# A nanobody against the strand face of Cas2

A tyrosine sat on a β-strand in the middle of this site on the bacterial CRISPR-associated endoribonuclease Cas2, offering both an aromatic ring and a hydroxyl group to a binder. The binder was a 112-residue nanobody.

Target sequence: MQVLVIYDVENDRIRSKVANACKDYGLQRIQFSAFRGDLSANRMEELFFRLKKILGVDKGNIQMYPMCEKDLKQARGTES

Starting nanobody: EVQLVESGGGLVQAGGSLRLSCVASGIIFEKHSIAWYRQPPGNERDWVATIFRRNRVYADSVKGRFTVSRDNAKNTLYLQMNSLEPEDTATYYCWDYQSKIWGQGTLVTVSS

All structures and verdicts on binding came from computed models of the interface, and none was checked by experiment. Residues are numbered sequentially along each chain, without an antibody numbering scheme. Each design was made from, and compared with, the best sequence up to that point, called the parent sequence.

Initially, the nanobody's S33 and Y97 met that tyrosine, Y65. CDR2 covered the target's strands around I6, D8 and Q31, while framework residues Y37, R45, W47 and W102 lay against the target's M67, E69 and L72.

## Y65 and the neighboring strands

The first design, F52→W + N55→D + Y97→R, was far inferior by the score. In the parent sequence, F52 lay across the target's I6, Y7, D8, N61 and Q63, N55 hydrogen-bonded to the Y7 backbone, and Y97 rested against Y65. The mutant could not be placed reliably. A larger ring, or a carboxylate near the target's D8, may have interfered.

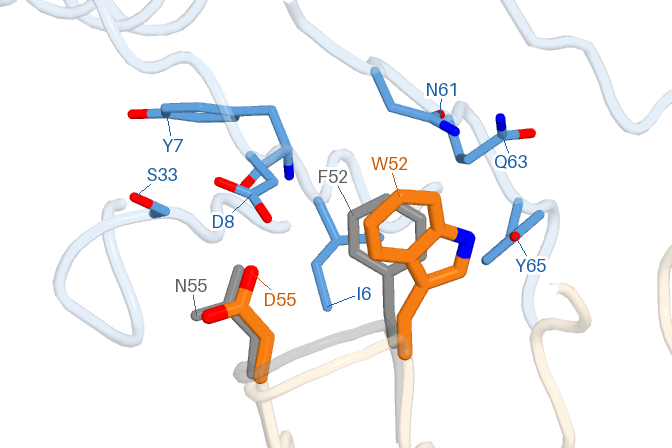
F52→W and N55→D overlaid on the parent's pose near target I6, Y7 and D8, with old side chains gray, new ones orange and target residues blue. Throughout, dashed lines are the polar contacts of just the one model drawn; the text counts only contacts that most of the models share.

S33→R + R56→G + Y97→F was computed to be strongly unfavorable. The nanobody's S33 had hydrogen-bonded to target Y65, beside Y97, and the R56 backbone had bonded to target Q31. No dependable pose emerged. Arginine may have crowded Y65, or glycine may have loosened CDR2.

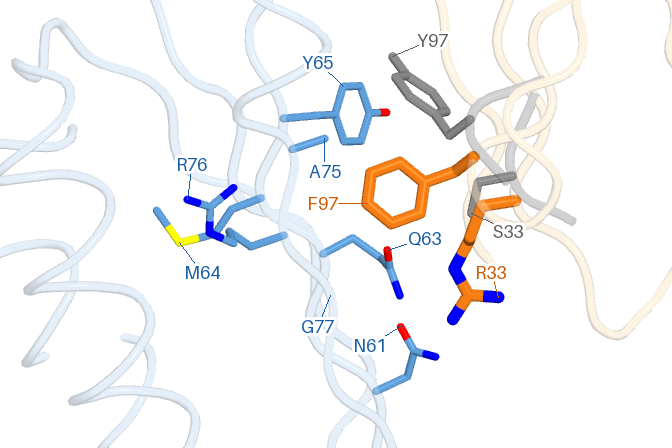
Y97→F and S33→R near target N61, Q63, Y65 and A75.

On its own, S33→M also proved much inferior by the score. Methionine reached the target's I6, Q63 and Y65, but gave up the serine's hydrogen bond. The nanobody's D60 gained a salt bridge to R36, while F52 lost touch with Y7 and D8, and R53 with N61. The longer side chain apparently disturbed its CDR2 neighbors.

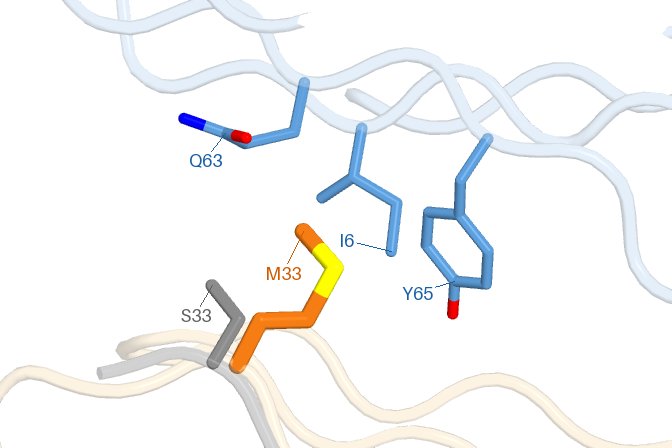
S33→M beside target I6, Q63 and Y65.

For S33→Y + R54→E + Y97→H, the computed effect was highly unfavorable, and the binding mode was uncertain. Two side chains that had met target Y65 changed together, and R54's salt bridge partner, target D8, was now offered a like charge. Either crowding or repulsion could have contributed.

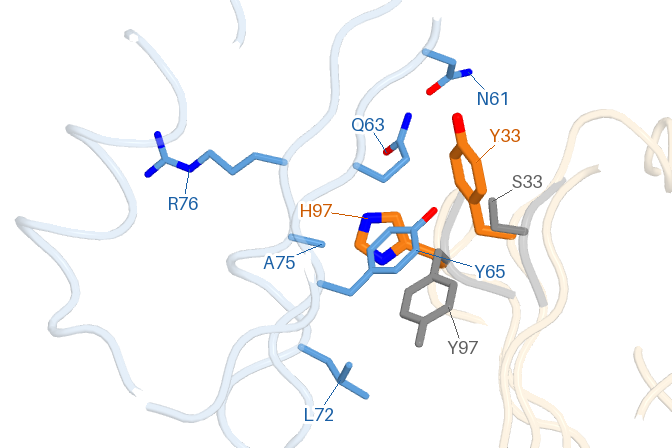
Y97→H and S33→Y overlaid on the parent's pose near target Q63, Y65 and L72.

N55→E was superior by the score and became the parent sequence. Asparagine had touched the target's I6 and bonded to the backbone of Y7. Glutamate kept the I6 contact and bonded instead to the backbone of the target's own S33, which its extra length plausibly brought within reach. The salt bridge from nanobody D60 to R36 also formed, although it had not rescued S33→M.

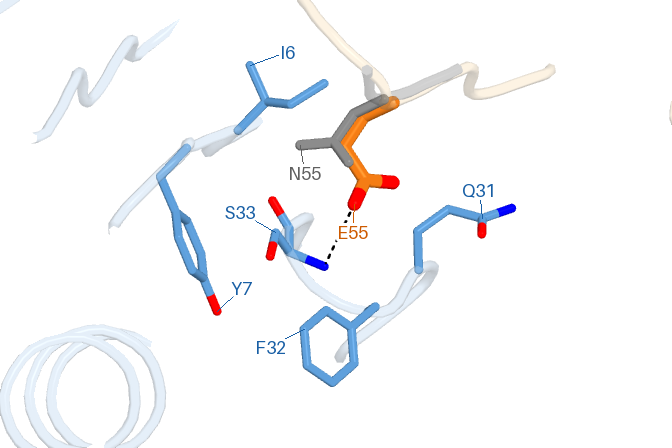
N55→E among target I6, Y7, Q31 and S33.

With E55 in place, S33→D + Q98→R was computed to be very unfavorable. Both original side chains had hydrogen-bonded to target Y65, and the mutant had no trustworthy pose. Charged groups may have been too costly to bury beside that ring.

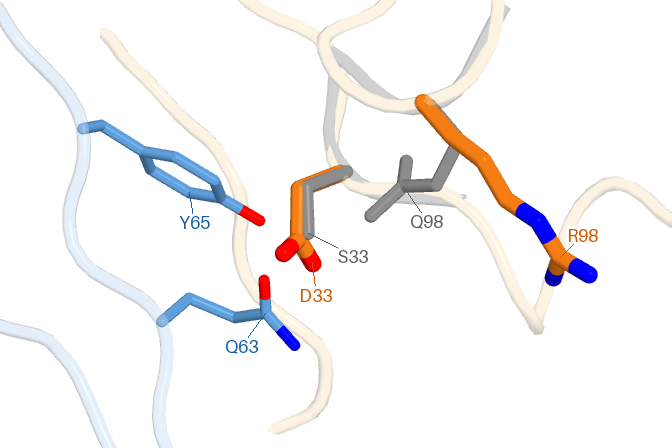
S33→D and Q98→R overlaid on the parent's pose beside target Q63 and Y65.

## CDR2 between D8 and Y65

S33→Y + R53→H fell far below the parent sequence by the score. Besides the serine's bond to Y65, it put at stake R53's salt bridges to the target's D8 and E79. Histidine, shorter and mostly neutral, would be a poor substitute between those acids, but the placement was too uncertain to assign blame.

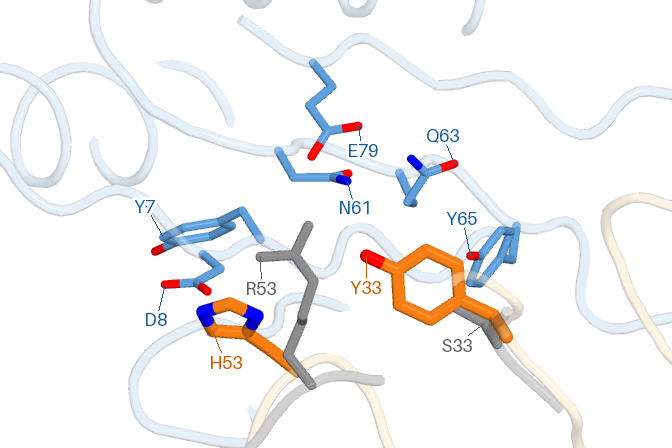
R53→H and S33→Y overlaid on the parent's pose near target D8, Y65 and E79.

A large unfavorable change was computed for T50→A + R53→S. T50 had touched the target's L4 and Y65, and R53 had paired with D8 and E79. Shortening both removed contact surface and a positive charge, which may be why no settled complex was predicted.

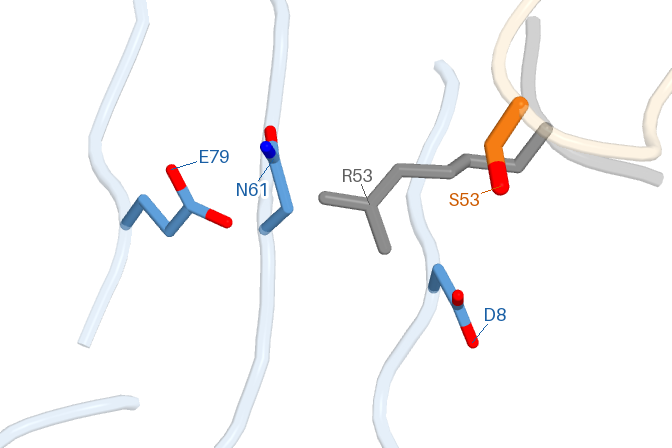
R53→S overlaid on the parent's pose near target D8, N61 and E79.

The single mutation F52→M was markedly inferior by the score. Phenylalanine had covered the target's I6, Y7, N61 and Q63, whereas the methionine design found no reliable position. Hydrophobicity alone evidently did not suffice, and a broad, flat group may have fitted this surface better.

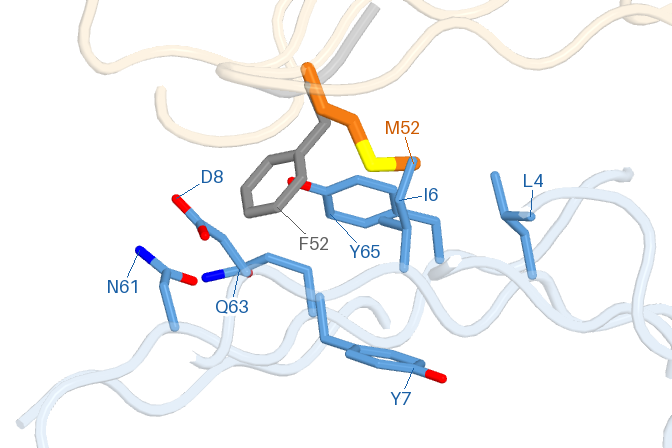
F52→M overlaid on the parent's pose near target I6, Y7, N61 and Q63.

T50→M + F52→R + V57→F was computed to be favorable, and all three mutations were carried forward. M50 kept the contact with target Y65 but left L4. R52 lay against I6 and Y65 and hydrogen-bonded to N61 and Y65, as a flat, polar guanidinium group can. F57 added I6 and A34 to the valine's contacts with L4, I30 and Q31.

Elsewhere, the nanobody's Y97 gained a contact with L72 and a hydrogen bond to the P66 backbone. These changes came at the cost of R53's salt bridge to E79 and of E55's hold on target I6 and S33. This design alone could not show which mutation mattered most.

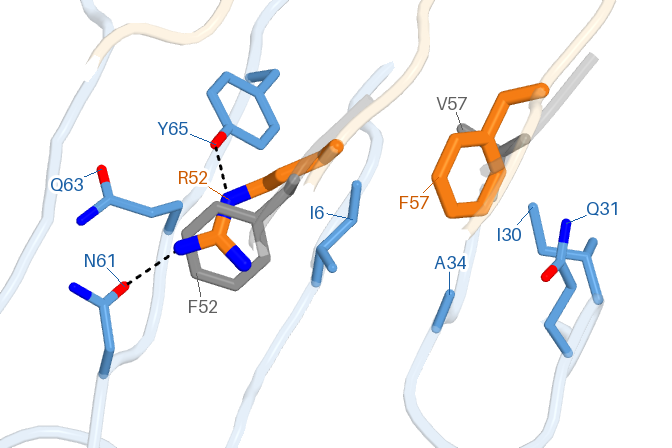
F52→R and V57→F among target I6, I30, Q31, A34, N61 and Y65.

## The I6–A34 patch and the P66 backbone

The reversion F57→V was far inferior by the score. The ring had spanned the target's L4, I6, I30, Q31 and A34, and without it the pose became doubtful. Valine had served in earlier parents, so the extra nonpolar surface seemed to matter particularly alongside M50 and R52.

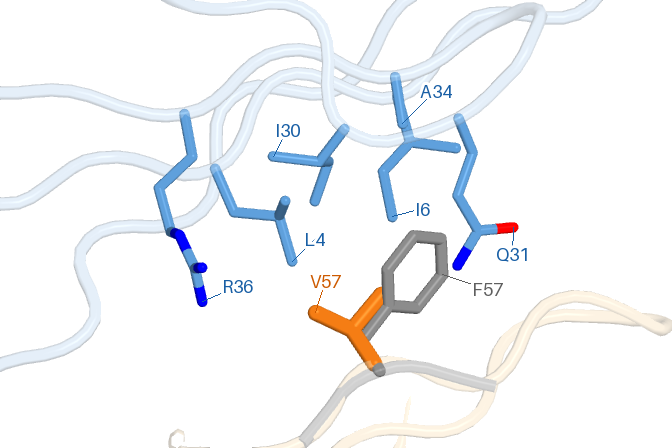
F57→V overlaid on the parent's pose near target L4, I6, I30, Q31 and A34.

Y97→F, which removed only a hydroxyl group, was computed to be sharply unfavorable. The ring still met target Y65 and L72, but the contact with P66 and the hydrogen bond to its backbone disappeared. That bond probably helped anchor CDR3 in this parent.

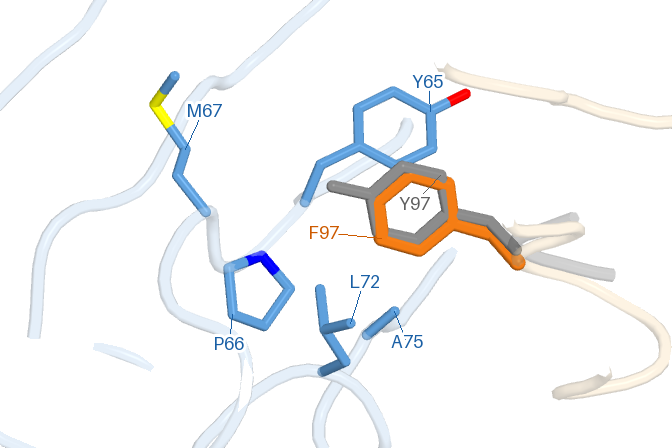
Y97→F beside target Y65, P66 and L72.

By the score, R52→D was greatly inferior and yielded no credible pose. Arginine had covered the target's I6 and bonded to N61 and Y65. Aspartate is too short to do the same and cannot normally donate hydrogen bonds, and it may also have been repelled by target D8.

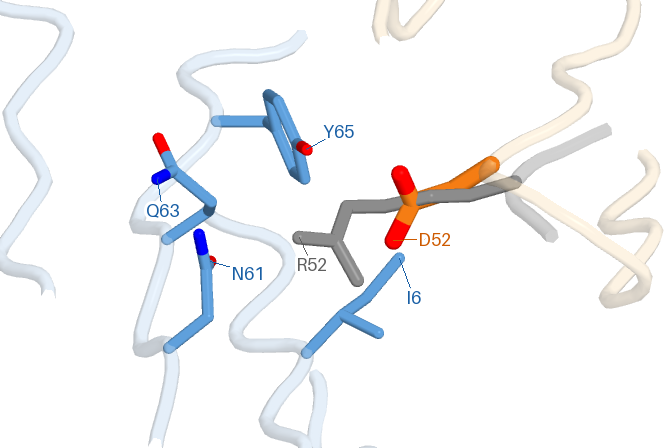
R52→D overlaid on the parent's pose near target I6, N61, Q63 and Y65.

M50→R + F57→T + Y58→F came out as strongly unfavorable in the computation. M50 had rested against target Y65 and F57 had covered the patch from L4 to A34, while Y58 only grazed R36. The mutant's orientation was unresolved. Losing the ring at 57 echoed the valine reversion, though the new charge at 50 may also have hurt.

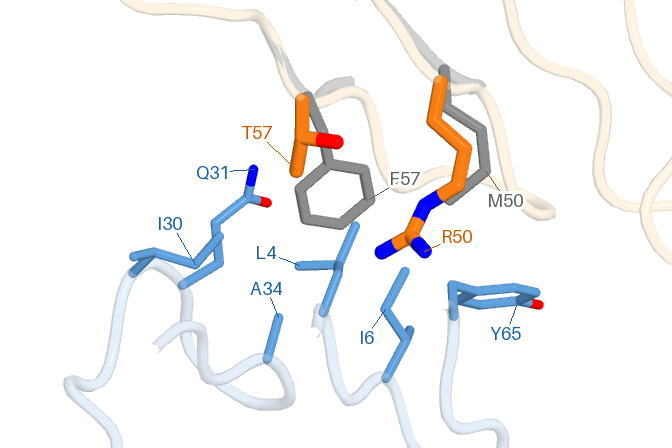
F57→T and M50→R overlaid on the parent's pose near target L4, I6, A34 and Y65.

F57→Y was much inferior by the score. Tyrosine kept the target's L4, I6, Q31 and A34 but lost I30, and the nanobody shifted. The added hydroxyl probably fitted poorly in this largely nonpolar patch, so an aromatic ring alone was not enough.

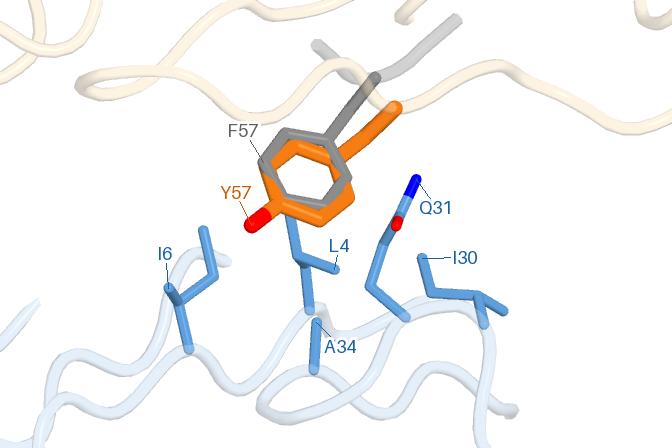
F57→Y among target L4, I6, I30, Q31 and A34.

## CDR2 and CDR3 on either side of Y65

The computed result for M50→L + E55→Y + Q98→L was very unfavorable. Leucine at 50 still met target Y65, and Y55, like the glutamate before it, only brushed the surface around I6, Q31 and the target's S33. L98 lost a faint contact with Q63. These small differences did not explain so large a drop.

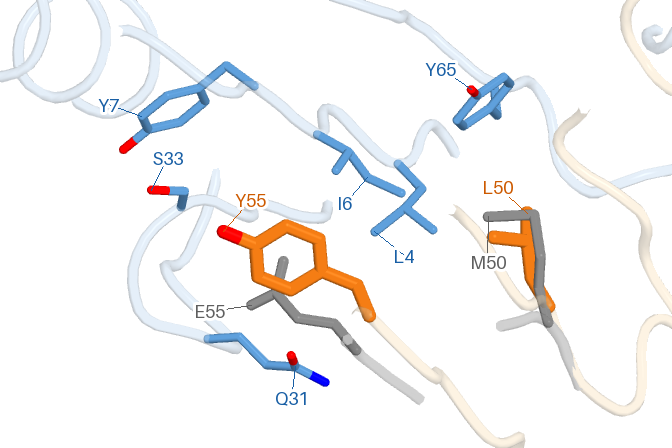
M50→L and E55→Y near target I6, Q31, S33 and Y65.

R52→N + R56→Y + Y97→V was also far inferior by the score. N52 lost the bonds to target N61 and Y65, and V97 left Y65, P66 and L72 for N61. Y56 kept the backbone bond to Q31, which needs no particular side chain. The nanobody moved, bringing W47 to L4 and M50 to I6, but breaking the hydrogen bonds from its S33 to Y65 and from Y37 to M67. Shrinking two side chains around Y65 may have let it slide.

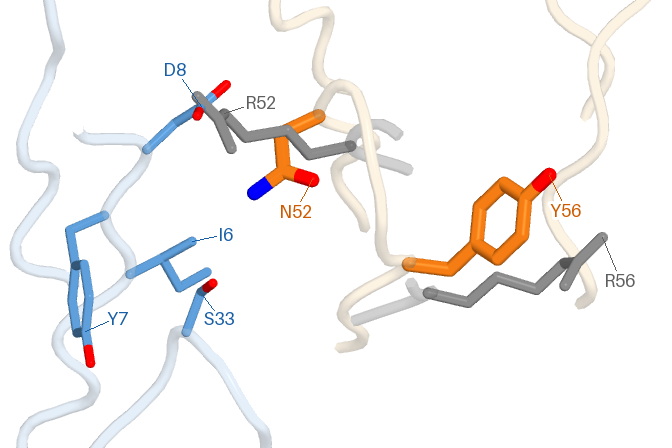
R52→N and R56→Y near target I6, Y7, D8 and S33, with the parent nanobody overlaid on the new pose.

R52→F + Y58→Q was computed to be favorable and replaced the parent sequence. Phenylalanine gave up the arginine's hydrogen bonds but spread over the target's I6, Y7, D8, N61, Q63 and Y65. Q58 made no lasting contact, where tyrosine had skimmed R36. The nanobody's R53 regained its salt bridge to E79 and W47 reached L4, while F57 left L4 and R56 lost its bond to Q31. Broader coverage at 52 was a plausible cause, but the two mutations were not tested separately.

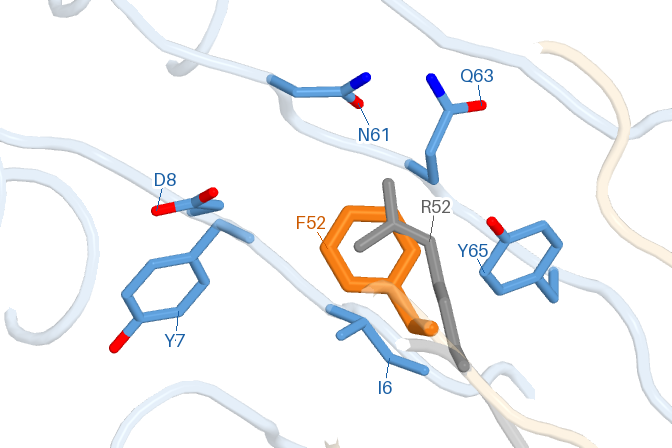
R52→F over target I6, Y7, D8, N61, Q63 and Y65.

Against this parent sequence, M50→D + Y97→H + K100→R was heavily inferior by the score and could not be positioned with confidence. M50 had touched target Y65, and Y97 had met Y65, L72 and A75 while bonding to the P66 backbone. K100 had only been near K73. Burying aspartate and losing the tyrosine hydroxyl were both plausible costs.

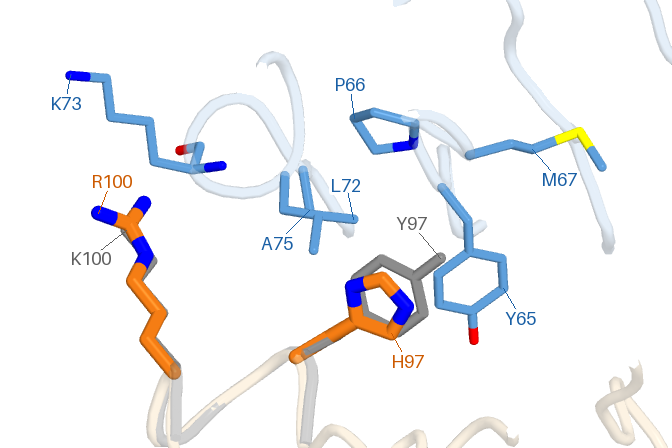
Y97→H and K100→R overlaid on the parent's pose near target Y65, P66, L72 and K73.

## The interface as a whole

The best design came from R52→F + Y58→Q and differed from the start by T50→M + N55→E + V57→F + Y58→Q. It was far superior to the start by the score, and its interface was predicted with confidence.

Final nanobody: EVQLVESGGGLVQAGGSLRLSCVASGIIFEKHSIAWYRQPPGNERDWVAMIFRRERFQADSVKGRFTVSRDNAKNTLYLQMNSLEPEDTATYYCWDYQSKIWGQGTLVTVSS

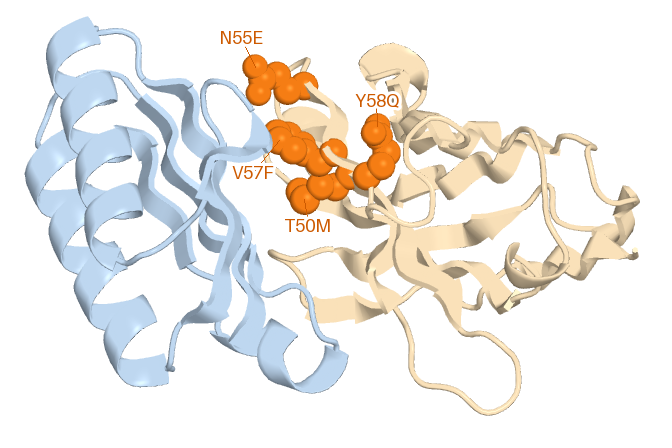
The final complex, with the target pale blue, the nanobody pale orange and side chains that differ from the start as orange spheres.

Around target Y65, the predictions favored a small hydrogen-bonding serine at nanobody position 33 and a tyrosine at 97 whose hydroxyl could reach the P66 backbone. Methionine suited position 50, though it was never tested alone. Across the target's strands, they favored a broad side chain at 52, either phenylalanine or arginine, and phenylalanine at 57 against I6, I30, Q31 and A34. Glutamate was preferred to asparagine at 55, although its new contacts later faded.

The nanobody's R53 paired with target D8 and E79, and D60 with R36. Framework residues Y37, R45, W47 and W102, with W95 of CDR3, held the region from M67 to L72, but were never varied.

The predictions disfavored methionine at 33, methionine or aspartate at 52, valine or tyrosine at 57, and loss of the hydroxyl at 97. With less certainty, since these came only in combinations, they also argued against bulky or charged residues at 33, a charge at 50, and removing the arginine at 53.